# A Nanobody Against a TNase-like Domain, Change by Change

The target is a TNase-like domain-containing protein from Bacteroidota.

Target sequence: MQTKANKQILVRPHYEIVKVVDGDGLIVKNIFTNKEEEIRLLGIDAPELKICKKLKNDERELHLPSEFLIELGYRSFNFLKKKAKPKTNITIIQEVKNQQDRFGRTLAYIILPNGKTLNKILIQKGYAKPYNKVYCDELSLYQKLNLKAKRKKKGLYLTTDIF

Starting nanobody, numbered sequentially from its first residue: QVQLQESGGGVVGPGGSLRLACAFSGRTFSNYAMAWFRQTPGEERDFVAAISWNGRLTSYGDFVEGRFTITRDNAKNTVNLQMNFLKPEDTADYYCAAKDVRNGLSTDPYWGQGTQVTVSS

Predicted complex (target, then binder):
Amino acid sequence: MQTKANKQILVRPHYEIVKVVDGDGLIVKNIFTNKEEEIRLLGIDAPELKICKKLKNDERELHLPSEFLIELGYRSFNFLKKKAKPKTNITIIQEVKNQQDRFGRTLAYIILPNGKTLNKILIQKGYAKPYNKVYCDELSLYQKLNLKAKRKKKGLYLTTDIF
Amino acid sequence: QVQLQESGGGVVGPGGSLRLACAFSGRTFSNYAMAWFRQTPGEERDFVAAISWNGRLTSYGDFVEGRFTITRDNAKNTVNLQMNFLKPEDTADYYCAAKDVRNGLSTDPYWGQGTQVTVSS
């Protein structure tokens, strides 16, 4: 049964950040067991850090050189590292319908100690864009916030209109 | 120095109930997230339940299936695990753990000595 009014989520508290791996990915661990888990931030997309099939597709679709896109990727990566420092206590929020990607990474929203959502911060600050290829509960909000970040030339939008 | 003392373990028949308690001392309790784990010989430690420093967030291992409830009392520096509808597979040593969660700092957890729960006919 699908219910619009009762969006089913999994709340997994008691994790901490181990490290950031790229502009939309990080390694976390349970604070009691130290078991690690790779997180792909749900609902957002950051430029790639290296040549890969997705980067080549982005180059064609956006009409921007791969080298420029990689530079943007490092800007997003560096920003995420500042916001997601090792040993920061977090809560993992998953949508029941969007638990893992095809690579086995956990799809999640990450809640910081101050109550803010890391995924949302990246959109608001212009270091990631909404991931429009798969629906998630926050997609419409992220689309609105992205338009605002673009208008205000936040983050990556300072040097490009698209990424 | 945090000290944790578990109590409430014992022997009970299938379908029975037990209430575990963990007394916390040595530091400010409200700075700590608290958890229960269990372990049987030859197996990895299993997550049972956890509760945030302010009591607002709880989580449970899949095997709990709604049978256990974790609570905390910050005035008495205790955390409790109410265990209902106990099954033989719940037989294990149960450990209390505490982790300082202040301002994003992470340190190694403190562990208690454990209390044995045995579920048998």

Every structure and every outcome below comes from a structure prediction model; no binding has been measured in an assay.

## Design 1: A50G and S106N

The first design makes two changes to the starting nanobody. A50, in CDR2, packs against target H14. S106, in CDR3, hydrogen-bonds to target E16 and rests on target K87. Glycine trims the first side chain to nothing; asparagine keeps the second polar but makes it larger.

The pair is inferior by the score, so the starting nanobody remains the current lead. The model finds no binding arrangement it trusts, and neither new residue has contacts we can rely on. Asparagine may be too big for the space serine occupied, but with two changes made together the blame cannot be assigned.

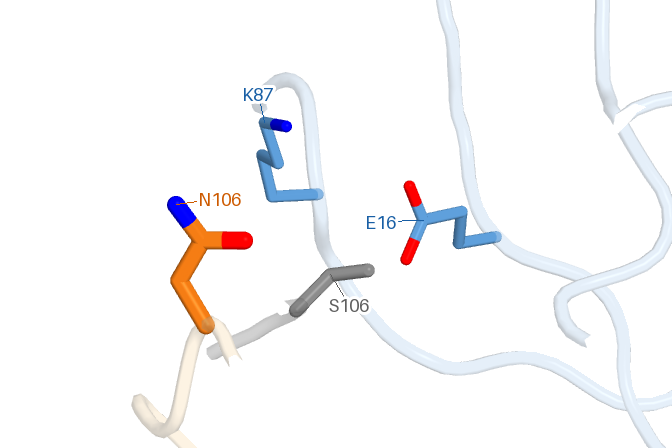
S106N in close-up, with the old side chain in gray, the new one in orange and target residues E16 and K87 in blue. These views use one predicted model apiece and draw its polar contacts as dashes; the text counts only contacts that most of the models share.

## Design 2: D100T

D100 sits in CDR3 and only grazes target N89. Threonine is similar in size and still polar, but carries no charge.

The change is expected to hurt, and the lead stands. The predicted complex loses its definition, leaving no dependable contacts for T100. D100 touched so little that contacts do not explain the loss; the missing negative charge is one possibility.

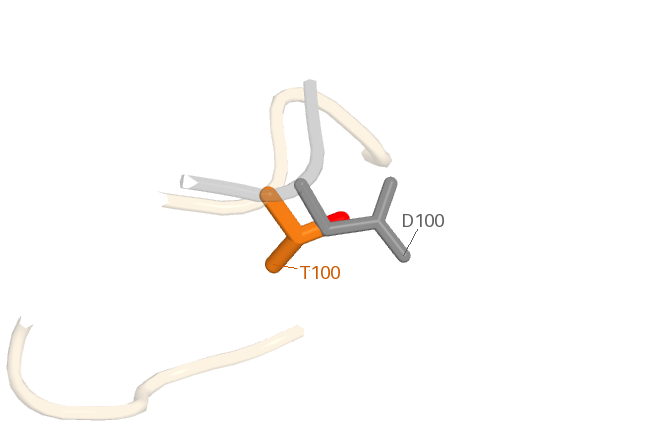
D100T in close-up, with no target residue near enough to be drawn.

## Design 3: S59P and G104K

S59, in CDR2, packs against target P13. G104, in CDR3, lies at the edge of target K87, T88 and N89 without gripping any of them. One change brings in a rigid proline, the other a long, positively charged lysine.

Together they give a predicted loss, and the lead is unchanged. The model cannot place this variant with confidence. Proline's stiffness may disturb CDR2, but nothing here separates its effect from that of K104.

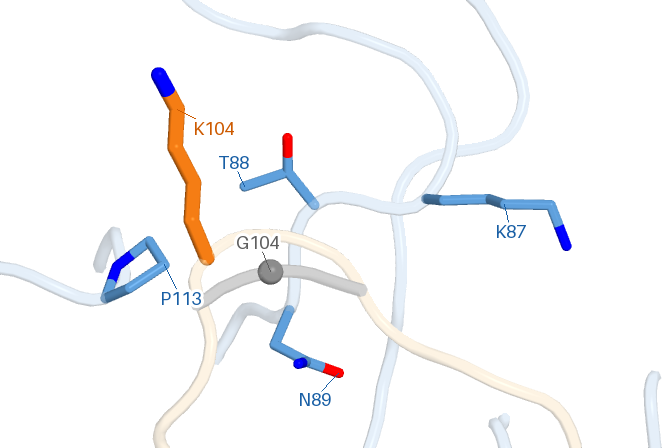
G104K in close-up, with target residues K87, T88, N89 and P113.

## Design 4: S52L and L105R

S52, in CDR2, makes only marginal contact with target H14. L105, in CDR3, forms a backbone hydrogen bond to target N89. The changes put a greasy side chain at 52 and a charged one at 105.

By the score this design is inferior, and the starting nanobody is still the lead. No trustworthy pose emerges. Arginine's positive charge may sit poorly near target K87, though S52L could equally be responsible.

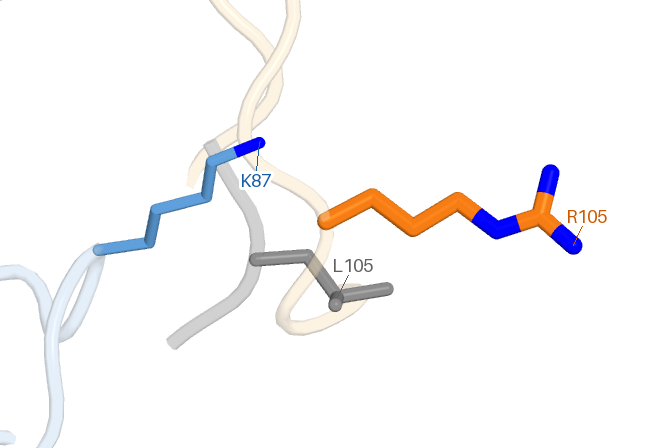
L105R in close-up, the variant laid onto the earlier design's pose, with target residue K87.

## Design 5: A50Y

Position 50 returns, this time alone. A50 packs against target H14, and tyrosine replaces its single methyl group with a large aromatic ring.

A predicted loss follows, and the lead keeps its alanine. The model is unsure how Y50 would meet the target at all. The likely reason is size: a ring has to fit where a methyl group already touched H14.

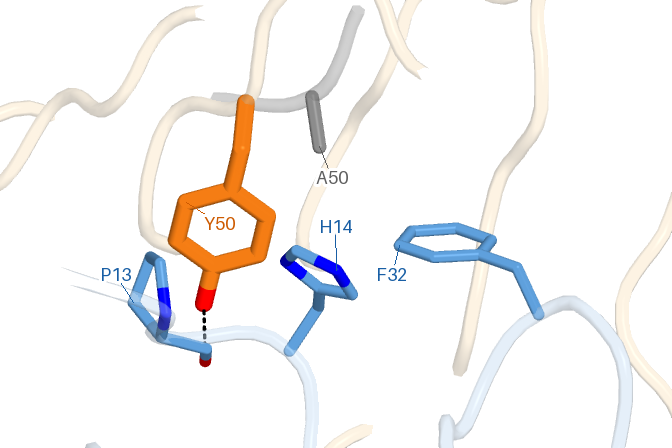
A50Y in close-up, with target residues P13, H14 and F32.

## Design 6: A33I and K99R

A33, in CDR1, packs against target F32. K99, in CDR3, packs on target I31 and F32, and its side chain hydrogen-bonds to the backbone of I31. Isoleucine adds bulk at 33, while arginine preserves the positive charge at 99.

The combination is expected to hurt, so neither change is kept. Confidence in the predicted interface is gone, and with it any reliable contacts. The extra bulk of I33 may crowd F32, but the role of R99 cannot be separated out.

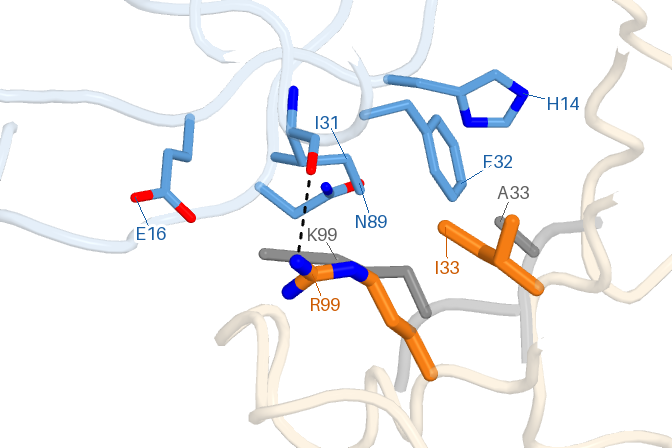
K99R and A33I in close-up, with target residues H14, E16, I31, F32 and N89.

## Design 7: N103G and G104R

These CDR3 neighbors change together. N103 has no steady contact with the target, and G104 only skims target K87, T88 and N89. Glycine brings flexibility to 103; arginine brings length and charge to 104.

This design is far superior by the score and becomes the current lead, carrying both G103 and R104. G103 now makes a backbone hydrogen bond to target N89. R104 pairs backbone to backbone with N89 and packs on target P113.

Other contacts rearrange. A33 gains H14, and framework residue F47 gains F32 and T33, while F37 lets go of T33, A50 of H14 and S59 of P13. A flexible glycine may help the loop settle along the target strand, but the gain belongs to the pair.

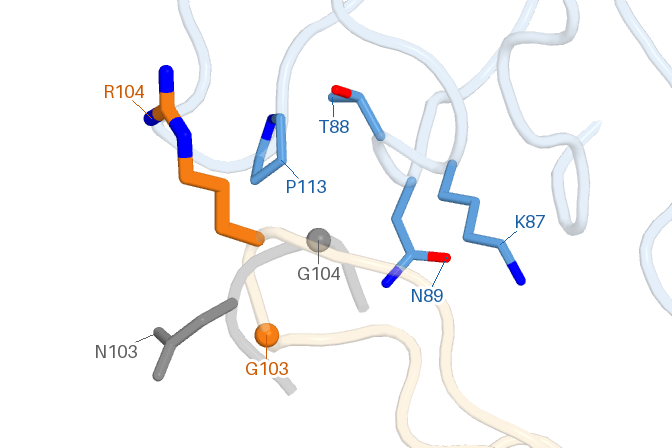
G104R and N103G in close-up, with target residues K87, T88, N89 and P113.

## Design 8: S52L

S52L is now tried by itself on the new lead. As before, S52 makes slight contact with target H14, and leucine is larger and nonpolar.

The predicted loss is large, and S52 stays. The model can no longer settle on a binding mode. Leucine's bulk probably does not fit beside H14. This also makes S52L a plausible contributor to the failure of design 4, although the background there was different.

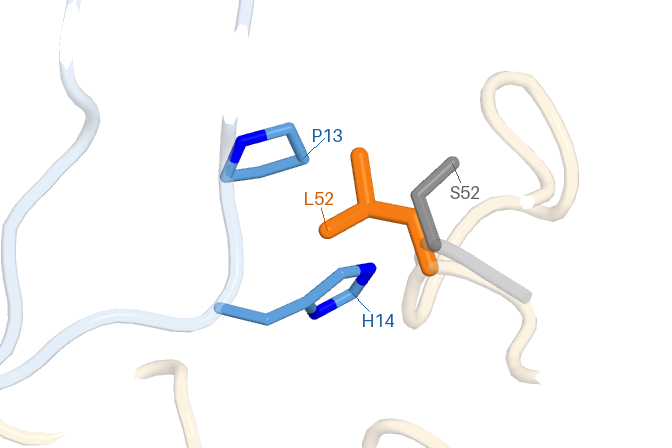
S52L in close-up, with target residues P13 and H14.

## Design 9: K99L

In the current lead, K99 forms a salt bridge with target E16 and packs on I31 and F32. Leucine can still offer a greasy surface, but no charge.

The change is expected to hurt badly, and the lead keeps its lysine. The predicted interface loses all confidence. The simplest inference is that packing alone does not make up for the lost attraction between K99 and the acidic E16.

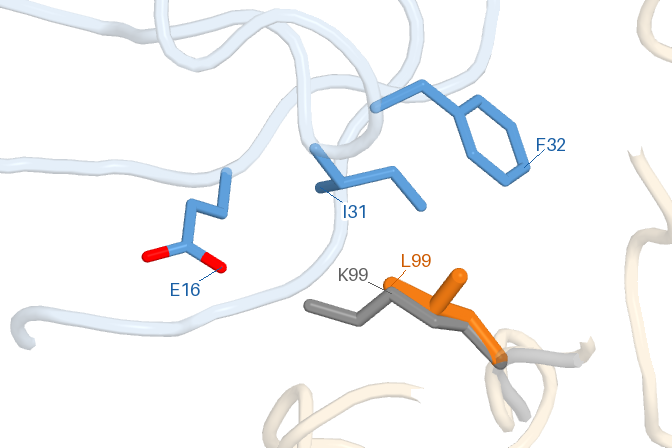
K99L in close-up, with target residues E16, I31 and F32.

## Design 10: V101W

V101, in CDR3, lies close to target H14, I31 and N89 but contacts them only lightly. Tryptophan is the largest side chain available.

It proves far inferior by the score, and V101 is retained. W101 does find partners, packing on target N89 and I90, but the whole binding pose shifts. A residue this large probably cannot fit without pushing the nanobody out of place, so new contacts at one position are no guarantee of a better design.

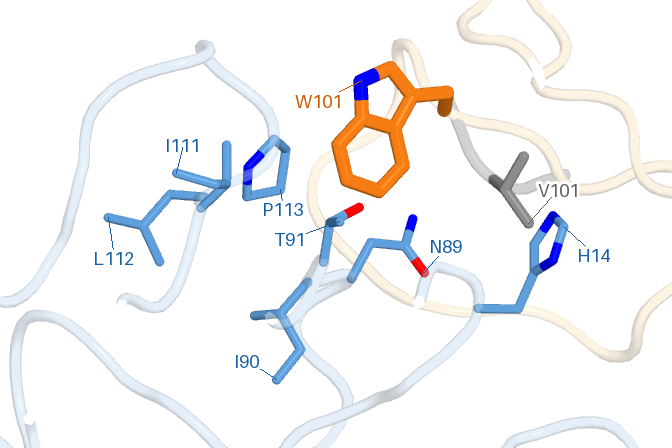
V101W in close-up, with target residues H14, N89, I90, T91, I111, L112 and P113.

## Design 11: L57A

L57, in CDR2, packs on target V11 and P13. Alanine keeps the nonpolar character but removes most of the side chain.

The score hardly moves: neither gain nor loss is predicted, and the lead keeps L57. A57 still packs on P13 but no longer reaches V11. The contact with V11 therefore seems to add little.

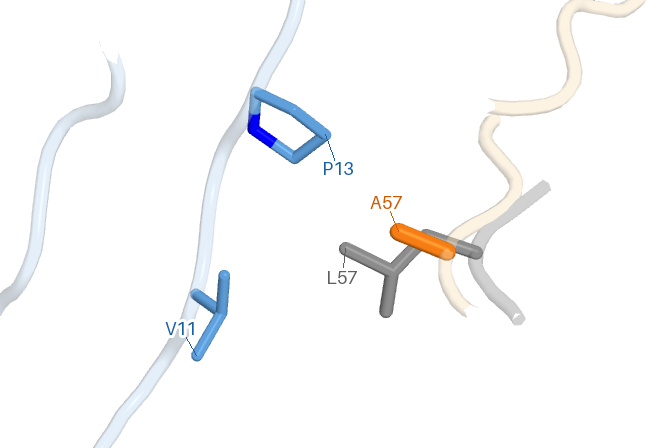
L57A in close-up, with target residues V11 and P13.

## Design 12: R104Y

R104, acquired in design 7, pairs through its backbone with target N89 and packs on target P113. Tyrosine exchanges the charged chain for an aromatic ring.

The change is superior by the score, and Y104 joins the current lead. The backbone pairing with N89 and the packing on P113 both survive, and Y104 also packs on target T88. A flat aromatic ring is a natural partner for proline, which may account for the improvement.

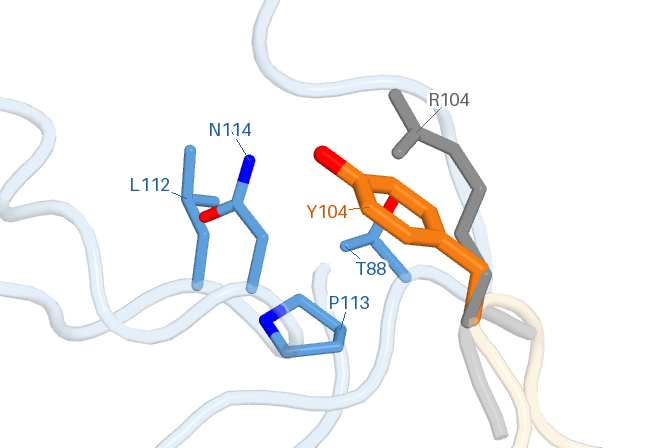
R104Y in close-up, with target residues T88, L112, P113 and N114.

## Design 13: L105N

In the lead, L105 runs past target P86, K87, T88 and N89 with only light contact. Asparagine is smaller and polar.

A loss is predicted, and L105 remains. N105 reaches only K87, and weakly. Next door, Y104 gains a hydrogen bond to target N114 but gives up its backbone pairing with N89. Asparagine probably offers too little nonpolar surface here, and the neighbor's new bond does not compensate.

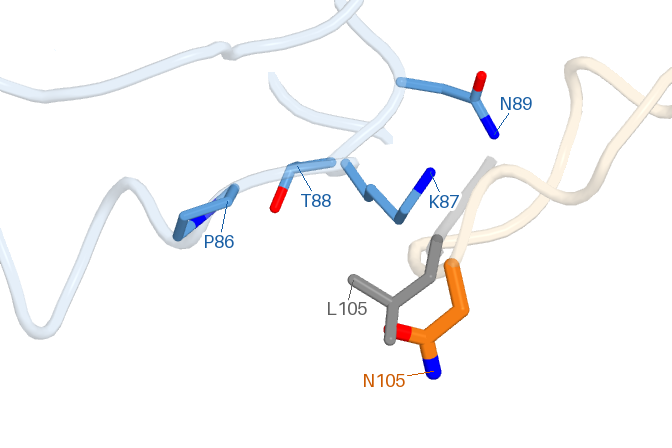
L105N in close-up, with target residues P86, K87, T88 and N89.

## Design 14: G103P and Y104W

G103 makes a backbone hydrogen bond to target N89. Y104 pairs with N89 through its backbone and packs on T88 and P113. The changes place a rigid proline at 103 and a larger aromatic ring at 104.

Together they are expected to hurt severely, and the lead keeps G103 and Y104. No reliable pose remains. Proline's rigidity may prevent the loop from following the target strand, but W104 has not been tested apart from it.

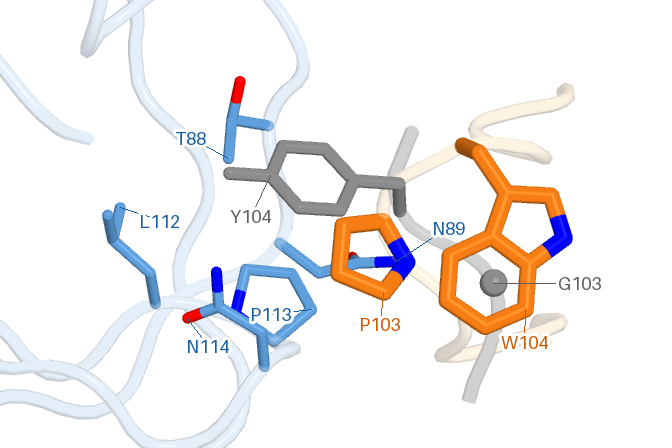
Y104W and G103P in close-up, the variant laid onto the earlier design's pose, with target residues T88, N89, L112, P113 and N114.

## Design 15: D100E and L105W

D100 now makes a backbone hydrogen bond to target N89, while L105 still has only light contact with P86, K87, T88 and N89. Glutamate lengthens the acidic side chain at 100; tryptophan puts a broad aromatic surface at 105.

The pair brings a predicted gain, and both changes enter the current lead. W105 packs on target K85, K87 and T88 and forms a backbone hydrogen bond to N89, whereas E100 slips to a marginal contact with N89. The wide ring of W105 is the likelier source of the gain, though the two changes were never separated.

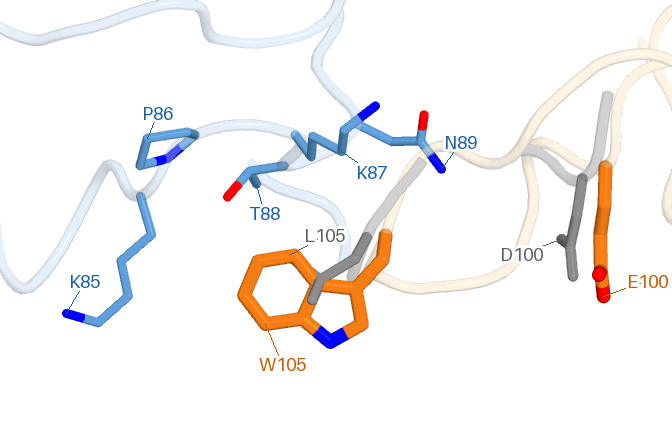
L105W and D100E in close-up, with target residues K85, P86, K87, T88 and N89.

## Design 16: S106I

S106 hydrogen-bonds to target E16, packs on E16 and K87, and pairs with K87 backbone to backbone. Isoleucine is bulkier and wholly nonpolar.

By the score it is far inferior, and S106 is kept. The model loses its grip on the complex. Isoleucine's side chain cannot hydrogen-bond to E16, which is probably a large part of the cost.

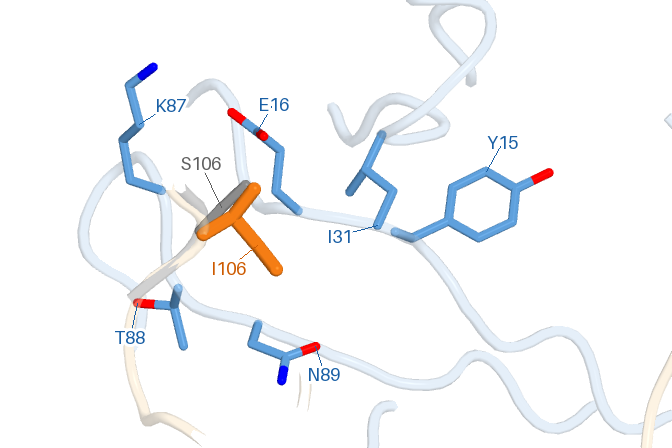
S106I in close-up, with target residues Y15, E16, I31, K87, T88 and N89.

## The best design

The best design overall is design 15, predicted to be far superior to the starting nanobody. It differs by four changes, all in CDR3: D100E, N103G, G104Y and L105W.

Final sequence: QVQLQESGGGVVGPGGSLRLACAFSGRTFSNYAMAWFRQTPGEERDFVAAISWNGRLTSYGDFVEGRFTITRDNAKNTVNLQMNFLKPEDTADYYCAAKEVRGYWSTDPYWGQGTQVTVSS

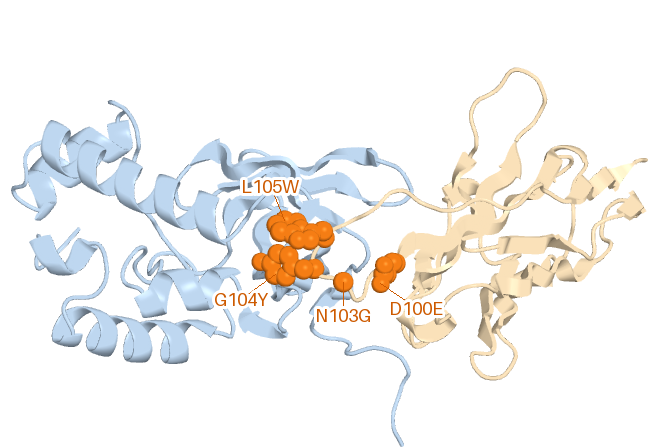
The whole final complex, with the target in pale blue, the binder in pale orange and the side chains that differ from the start as orange spheres.

## What this target wants from a binder

The predictions favor a CDR3 that lies along target residues K85 to N89. Position 103 suits glycine, whose backbone bonds to N89; proline there failed, though alongside another change. Position 104 favors tyrosine, packing on T88 and P113. Arginine was acceptable but weaker, while lysine and tryptophan were tried only in losing pairs. Position 105 appears to want a broad aromatic: tryptophan arrived in a winning pair, whereas asparagine alone lost.

Around that strand, polarity and charge matter. S106 should stay small and able to hydrogen-bond to E16. K99 should stay lysine: leucine lost heavily, and arginine remains unresolved. An acidic residue looks preferable at 100, though glutamate was tested only with W105.

On the other side, A33, A35, F37, F47 and A50 surround target F32, with A33 also meeting H14. Keep 50 small, since tyrosine lost there, and keep 52 as serine. L57 is more forgiving, as trimming it to alanine cost nothing noticeable.

Above all, the predictions warn against bulk where space is short, as at 50, 52 and 101, and against giving up the polar contacts with E16.